Mutating an antibody Fv against Enhancer of rudimentary homolog

The target is Enhancer of rudimentary homolog from Spirotrichea, possibly a single domain of it: MSATASTHTVVLLQFTEDENSRTYLDFDSINDALDGICQIYEQKLKVVNQDAQAITYDLCDLINYLDSIRDLSCLTYNDIQKTYIPHGRDWVKSKIYMSLKKQAK

The starting Fv, numbered sequentially along each chain, is: VH: QVQLVQSGSELKKPGASVKVSCKASEYDFLLHAINWVKQAPGQGFEWMGWILPLDGKTTYAQGFTGRFVFSLDTSVSTAYLQISSLKAEDTATYYCANTSFGALFYWGQGTTVTVSS VL: DVVMTQTPPSLPVNPGEPASISCRSSQSVLDSDLFNVLHWYLQKPGQSPQLLIYKISNRASGVPDRFSGSGSGTDFTLKISWVEAEDVGVYFCSQRRGHSHTFGGGTKLEIK

Backbone model:
Amino acid sequence: MSATASTHTVVLLQFTEDENSRTYLDFDSINDALDGICQIYEQKLKVVNQDAQAITYDLCDLINYLDSIRDLSCLTYNDIQKTYIPHGRDWVKSKIYMSLKKQAK
Amino acid sequence: QVQLVQSGSELKKPGASVKVSCKASEYDFLLHAINWVKQAPGQGFEWMGWILPLDGKTTYAQGFTGRFVFSLDTSVSTAYLQISSLKAEDTATYYCANTSFGALFYWGQGTTVTVSS
Amino acid sequence: DVVMTQTPPSLPVNPGEPASISCRSSQSVLDSDLFNVLHWYLQKPGQSPQLLIYKISNRASGVPDRFSGSGSGTDFTLKISWVEAEDVGVYFCSQRRGHSHTFGGGTKLEIK
């Protein structure tokens, strides 16, 4: 059974040093959460890049963006233990890389 | 240490084709775009576009959308630039470079293509 | 369309003296924006370009600390606190905007 199906996932964010930039997003699955994080970057691309209409981007640019976020982590629900399992930025980056690699096949 | 090693310089006649290779080593080839840059004799640089190694998608700069083709062979970590129907104005040194932090971080040694009759 | 203007086009300097190269962009560079960033390159005689400074002020690996970059908005500066013979070459600023890279016309640094 895929760990990414139907796993409630909370993404915890603080974009800058300002504590008022702190927020969270929640998703029904790990895959939806990973896609949601990528969409944050994609929306910044659309605002900044007026010369390109495509949503293509260099993978290292996405990784650098994720590293620029002050705090980035995920909580994935474990139904057996009835608790959320925390994951740091490196886990998030690895999962996004693997997901994008699968999509390119 | 990261290296981008390009194929040797070429002398060509107008109308011919050329294919320049750029072999990358010592980094994750899939993570970083390969850019192509033209430097005509005595001139500055023109960005020609890039190719994304992960999925092969290409972006060509304005002026480089016709006779210029980027391609990859990921099994040997190599990027290619093919120029068809060569013209005198194609005489230049062509560089490959990867992207990191928004910069052209590591550059190949350059391949000079000379087009003359 | 971004236009990058470098001054001066030629810069003769005595060894041991400071040097300063200016780069002006027709469109603003956002210094915290990972997508629209400014960089400096050096092309030594007969060589390929090498990255000196990325994202305005970060020195690339192996670049001496006598090189520094600064600036914001549309105006940027590369400084060499003392020039050595090995610094001879053409310096280029570059802005990445969108996926595209635009280069300045270059500044040729020469030893007097």

Every structure and every binding outcome described here comes from computation, not from measurement.

1. The first mutant is heavy-chain T99I in CDR-H3, where the threonine only grazes target D58 and C60. It scores below the starting design, which remains the parent. The isoleucine finds no lasting contact and the pose shifts, costing heavy-chain L31 its backbone hydrogen bond to target C60 and heavy-chain L54 its contact with target L100 and K101. Threonine may help seat the surrounding loops.

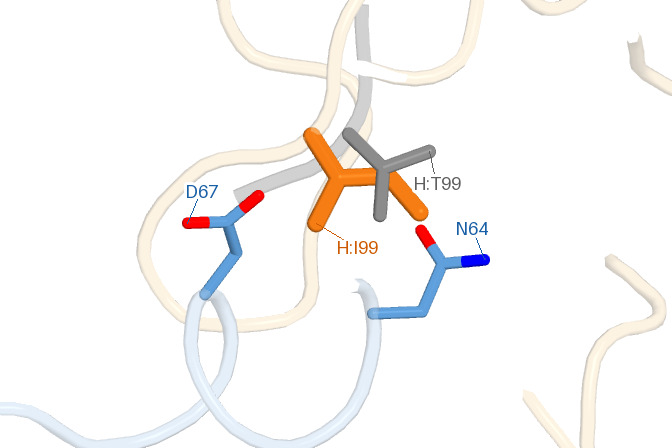
Heavy-chain T99I near target N64 and D67, with the old binder laid onto the new pose, the old side chain gray, the new one orange and target residues blue. These views use one predicted model apiece and draw its polar contacts as dashes; the text goes by what most predictions agree on, which may be fewer bonds.

2. Heavy-chain T99F/S100F/F101R is combined with light-chain N36E. Of the old residues, F101 rests against target N64, while T99 skims target D58 and C60, S100 skims C60, and N36 skims V48. Predicted affinity falls sharply. The complex cannot be placed reliably; two new aromatic rings may crowd CDR-H3, but the mutations cannot be judged separately.

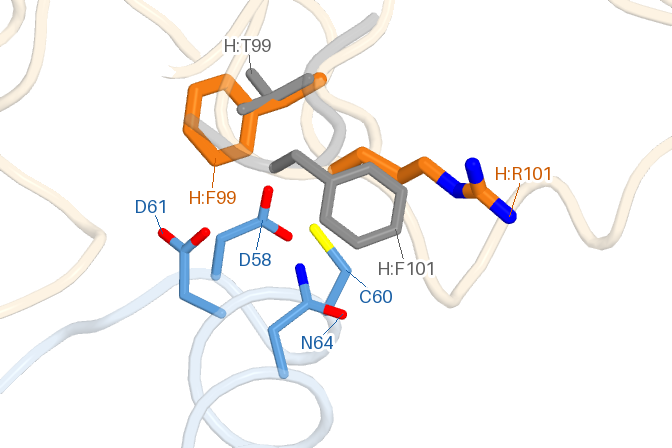
Heavy-chain F101R and T99F, laid onto the parent's pose, with target D58, C60, D61 and N64.

3. Heavy-chain H32Y replaces a CDR-H1 histidine that lies against target C60. Computed binding goes down steeply, and no dependable pose emerges. This mutation alone is responsible, perhaps because the space beside C60 suits an imidazole but not the longer phenol.

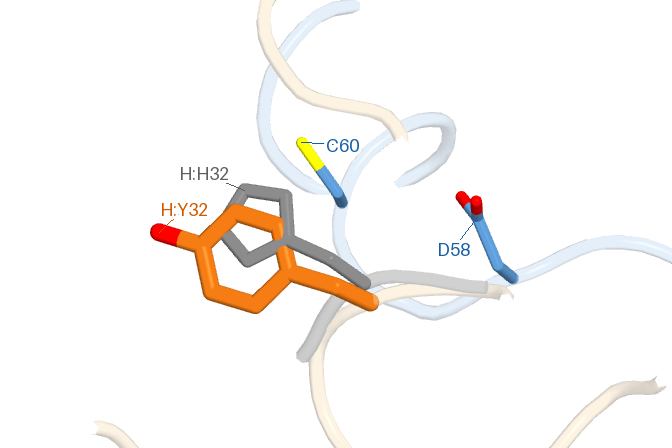
Heavy-chain H32Y with target D58 and C60.

4. Heavy-chain L54G removes a CDR-H2 side chain that leans on target L100 and K101. Predicted affinity decreases. Glycine merely brushes target L100, Q103 and A104. Heavy-chain W50 gains contact with target Y57, and light-chain H99 a hydrogen bond to target T56, but these apparently do not repay the lost hydrophobic burial.

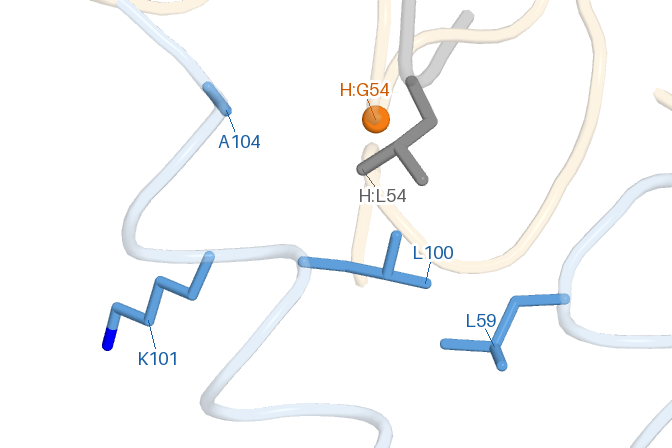
Heavy-chain L54G with target L59, L100, K101 and A104.

5. Next comes heavy-chain L30F/A33L/S100E with light-chain G98R. A33 sits against target D58 and hydrogen-bonds to it through the backbone. The others make glancing contacts: L30 with target L59, Y97 and K101, S100 with C60, and G98 with N49. The mutant scores far below the parent and has no trustworthy pose. Leucine might not fit so close to D58, although any of the four could be at fault.

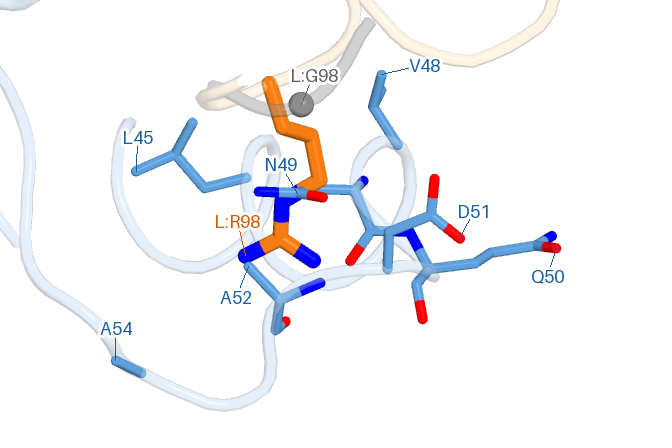
Light-chain G98R, laid onto the parent's pose, with target L45, V48, N49 and neighbouring residues.

6. In heavy-chain L30V/H32E/L52R/T99N, two well-seated residues change: H32 on target C60, and L52 on target Y57 and D58. L30 lightly meets target L59, Y97 and K101, and T99 does the same at D58 and C60. Predicted affinity falls a long way, leaving the binding mode uncertain. One possible cause is burying new charges, especially a glutamate near the acidic D58.

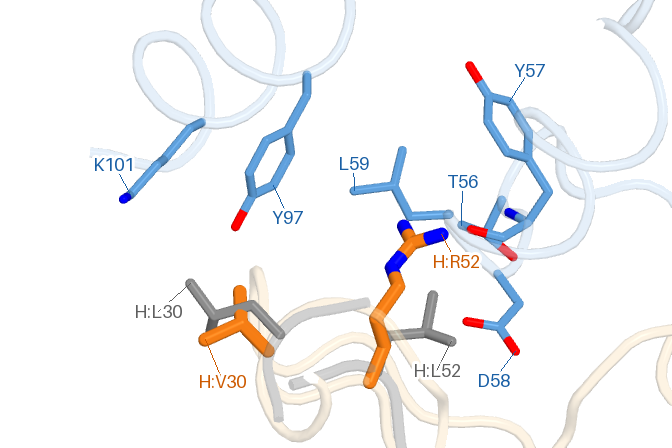
Heavy-chain L52R and L30V, laid onto the parent's pose, with target T56 to L59, Y97 and K101.

7. Heavy-chain L30F/L31S/L54M alters both CDR-H1 and CDR-H2. L30 just reaches target L59, Y97 and K101; L31 contacts target L59 and shares a backbone hydrogen bond with C60; L54 covers target L100 and K101. Predicted affinity rises, and this mutant becomes the parent. F30 nestles among target L59, Y97, L100, K101 and A104, S31 preserves the leucine's interactions, and M54 bridges target L59 and L100. Better filling of this largely hydrophobic patch probably explains the gain, though the three arrive together.

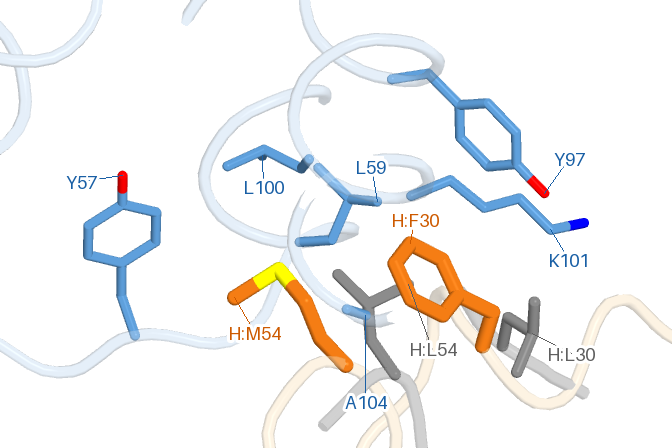
Heavy-chain L30F and L54M with target Y57, L59, Y97, L100, K101 and A104.

8. Light-chain G98I puts a side chain on a CDR-L3 glycine that hardly reaches target V48. Computed binding goes up, and the mutation is carried forward. The isoleucine settles against target V48 and N49, where a helix gives way to a loop, and presumably buries nonpolar surface that glycine left open.

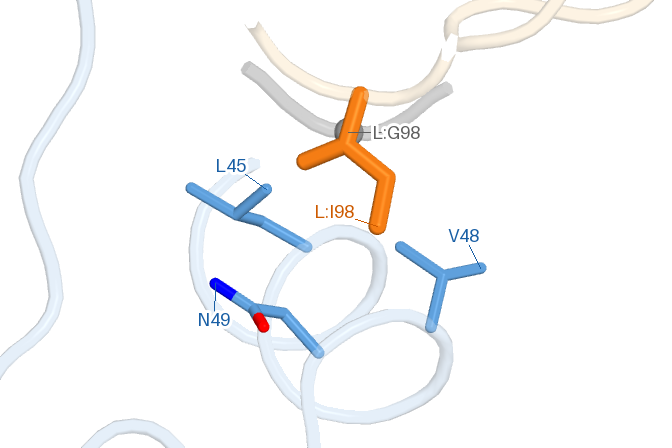
Light-chain G98I with target L45, V48 and N49.

9. Heavy-chain F30Y adds a hydroxyl to the ring lodged among target L59, Y97, L100, K101 and A104. The mutant scores below the parent. Tyrosine retains only K101, and heavy-chain S31 loses its contact with target L59. The patch seems to offer no room or partner for a polar tip.

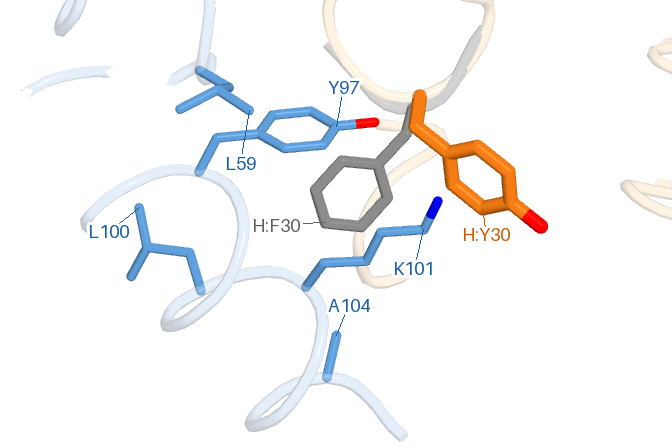
Heavy-chain F30Y with target L59, Y97, L100, K101 and A104.

10. The mutations here are heavy-chain D28K/S31Y/F101L. D28 lies against target Y97 and hydrogen-bonds to it, S31 engages target L59 and the C60 backbone, and F101 now only skims target N64. Predicted affinity decreases greatly. K28 has no stable partner, and L101 stays marginal. Y31 keeps the backbone bond and spreads over target L59, C60, I63 and Y97, but heavy-chain F30 loses target L59 and L100, and heavy-chain L52 loses target D58. The tyrosine may displace its neighbours, compounding the lost hydrogen bond.

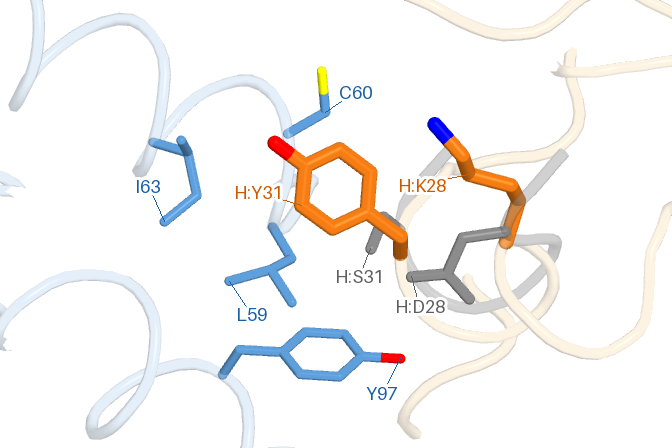
Heavy-chain S31Y and D28K with target L59, C60, I63 and Y97.

11. Heavy-chain F30L/A33M/L52I changes the ring in the target's L59 patch, the alanine on target D58, and the leucine on target Y57 and D58. Computed binding goes down substantially. L30 holds only target K101, and I52 just grazes target T56 to D58, although M33 keeps the alanine's interactions. The pose shifts: light-chain I98 and H99 gain contacts, while heavy-chain W50 loses target D58, heavy-chain T99 loses target C60, and light-chain F35 loses target Y41. The fit around D58 looks sensitive to side-chain shape.

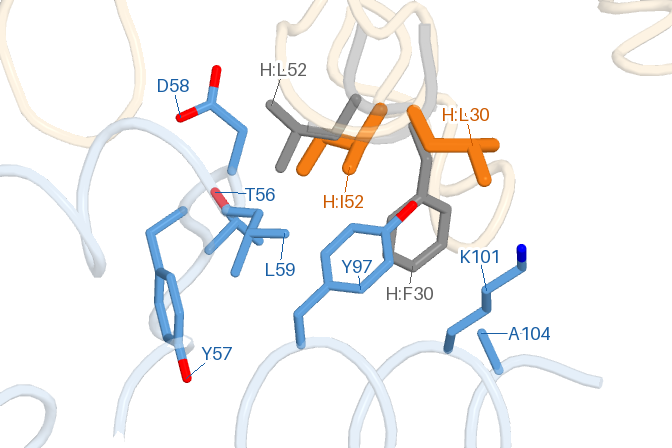
Heavy-chain F30L and L52I with target T56 to L59, Y97, K101 and A104.

12. Heavy-chain S31R/W50H/F101Q is paired with light-chain L34M. In the parent, S31 meets target L59 and C60, W50 covers target D58, F101 brushes target N64, and L34 contacts target K44 and Y65. The result scores well below the parent. R31 keeps the backbone bond but trades L59 for target Y97, H50 loses steady contact, Q101 remains peripheral, and M34 lies on target N64 and Y65. Heavy-chain T99 also leaves target C60. Uncovering D58 and L59 plausibly contributes.

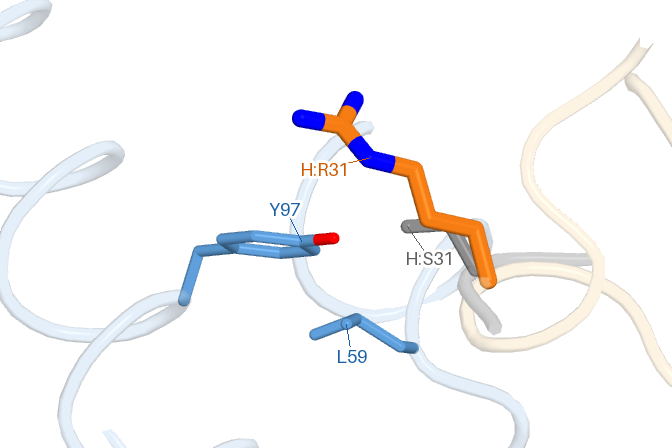
Heavy-chain S31R with target L59 and Y97.

13. Heavy-chain S31L/M54V/F101E involves the serine at target L59 and C60, the methionine on target L59 and L100, and the phenylalanine grazing target N64. Predicted affinity is essentially unchanged, and the parent is kept. L31 preserves the serine's interactions and adds target Y97, V54 holds only L100, and E101 still grazes N64. Small gains and losses may cancel, and position 101 appears tolerant.

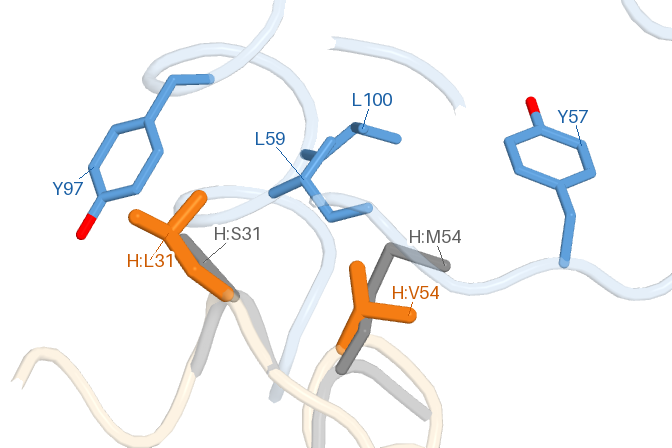
Heavy-chain S31L and M54V with target Y57, L59, Y97 and L100.

14. Heavy-chain M54W joins light-chain L34F/F35D/R96Y. M54 spans target L59 and L100, L34 contacts target K44 and Y65, F35 lies along target Y41, K44, L45 and V48, and R96 forms a salt bridge with target D61. Predicted affinity falls heavily. W54 adds contact with target Y57 and a hydrogen bond to its backbone, F34 covers target K44, L45 and V48, and light-chain D33 pairs with K44. However, D35 has no steady contact, Y96 only hydrogen-bonds to D61, and heavy-chain S31 and T99 lose packing. Giving up the ring at 35 and the charge at 96 likely outweighs the additions.

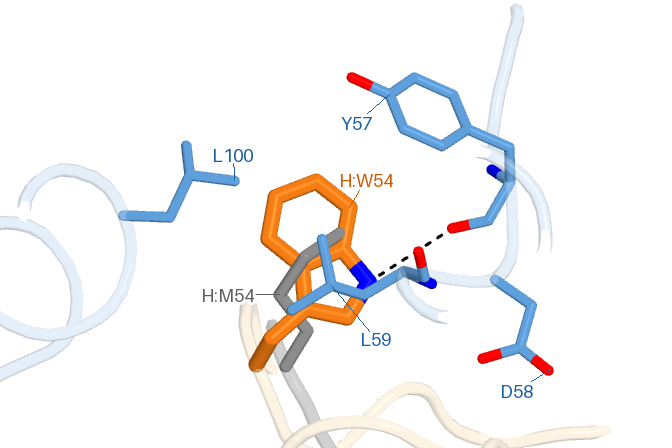
Heavy-chain M54W with target Y57, D58, L59 and L100.

15. Heavy-chain K57H/S100Q comes with light-chain V37I/R97Y. K57 skims target I55 and T56, S100 skims target C60, and neither light-chain residue has a steady target contact. Predicted affinity increases, making this the new parent. H57 rests on target T56, Q100 stays marginal, and I37 and Y97 remain out of contact, while light-chain H99 loses its hydrogen bond to the target T56 backbone. The histidine may help, but the contacts do not fully explain the gain.

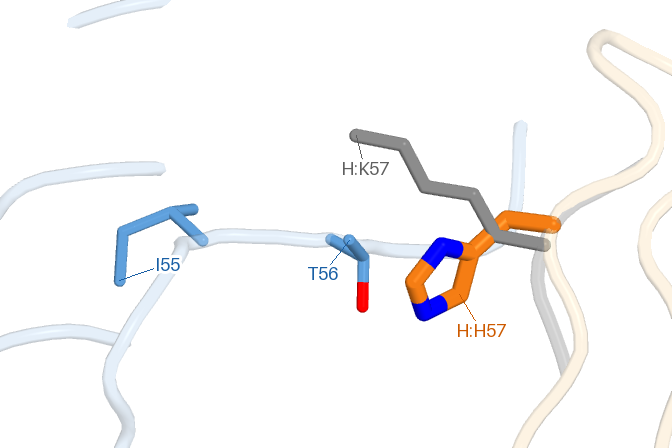
Heavy-chain K57H with target I55 and T56.

16. Heavy-chain S31Y/A33L is tested with light-chain F35D. S31 and A33 make backbone hydrogen bonds to target C60 and D58, respectively, and F35 covers target Y41, K44, L45 and V48. The mutant scores far below the parent, with no reliable placement. Crowding near D58 and L59, together with a charge on the helix's nonpolar face, may undermine both chains' hold.

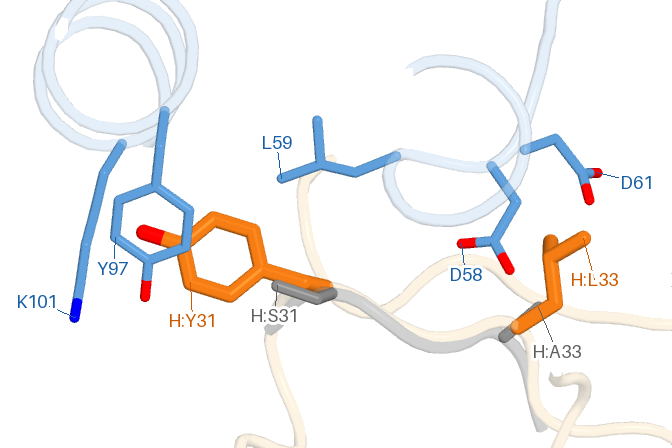
Heavy-chain S31Y and A33L, laid onto the parent's pose, with target D58, L59, D61, Y97 and K101.

17. This mutant carries heavy-chain M54F/T99V/F101H and light-chain F35V. M54 contacts target L59 and L100, T99 target C60, F101 target N64, and F35 the target helix from Y41 to V48. Computed binding goes down by a wide margin. The Fv adopts a different pose, with F54 on target L75, V99 grazing target D26, H101 grazing target D26 and D28, and V35 on target F27, G36 and I40. Disturbing several anchors at once probably makes the original site unfavorable.

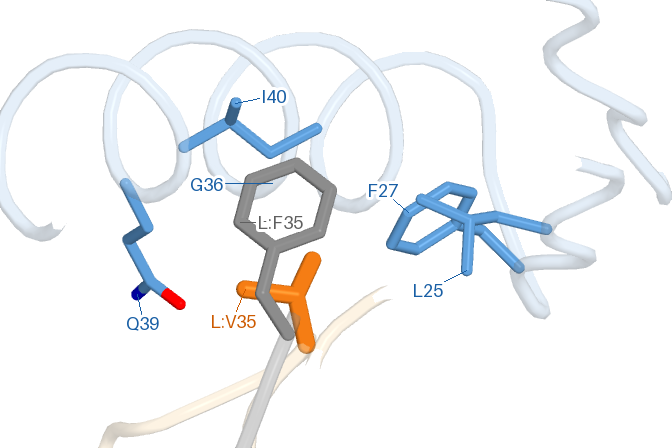
Light-chain F35V, with the old binder laid onto the new pose, near target L25, F27, G36, Q39 and I40.

18. Heavy-chain S31R/L52R and light-chain Y97R introduce three arginines. S31 engages target L59 and C60, L52 lies on target Y57 and D58, and light-chain Y97 has no steady contact. Predicted affinity decreases sharply, and the pose is left unresolved. Although the target's D58 is acidic, long charged side chains seem ill suited to the close packing around it.

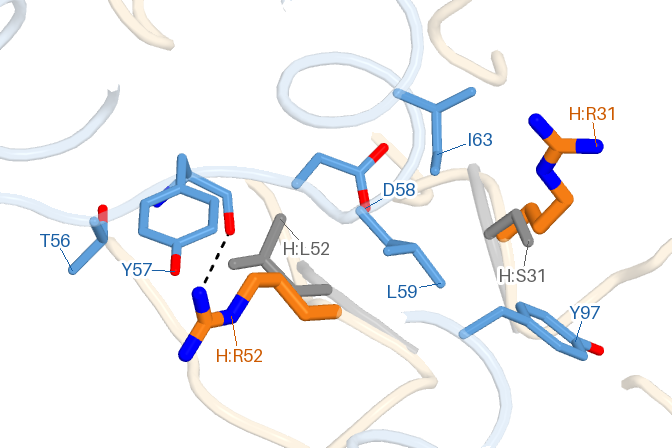
Heavy-chain S31R and L52R with target T56 to L59, I63 and Y97.

The best design is mutant 15, which scores far above the start and has a confidently predicted interface. It carries heavy-chain L30F/L31S/L54M/K57H/S100Q and light-chain V37I/R97Y/G98I.

Its sequence is: VH: QVQLVQSGSELKKPGASVKVSCKASEYDFFSHAINWVKQAPGQGFEWMGWILPMDGHTTYAQGFTGRFVFSLDTSVSTAYLQISSLKAEDTATYYCANTQFGALFYWGQGTTVTVSS VL: DVVMTQTPPSLPVNPGEPASISCRSSQSVLDSDLFNILHWYLQKPGQSPQLLIYKISNRASGVPDRFSGSGSGTDFTLKISWVEAEDVGVYFCSQRYIHSHTFGGGTKLEIK

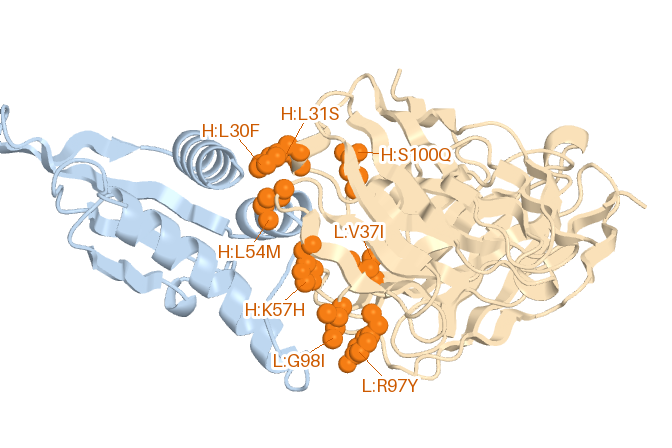
The final complex, with the target pale blue, the binder pale orange and the side chains that differ from the start as orange spheres.

The predictions favor a close fit around target Y57 to C60. Heavy-chain positions 31 and 33 supply backbone hydrogen bonds, with serine or leucine at 31 and alanine at 33, surrounded by heavy-chain H32, W50, L52 and T99. On the target's patch around L59, Y97 and L100, they favor phenylalanine at heavy-chain 30 and a hydrophobic side chain such as methionine at 54, with heavy-chain D28 hydrogen-bonding to target Y97. The best design also sets heavy-chain H57 against target T56.

On the light chain, the predictions favor nonpolar cover for the target's Y41 to V48 helix from L34, F35 and I98, and a positive charge at 96 facing target D61.

The clearest things to avoid are heavy-chain T99I, H32Y, L54G and F30Y, each of which lowers predicted affinity alone. Tyrosine or arginine at heavy-chain 31, larger residues at heavy-chain 33, arginine at heavy-chain 52 and loss of the light-chain F35 ring are also suspect, though they fared poorly only in combination with other mutations.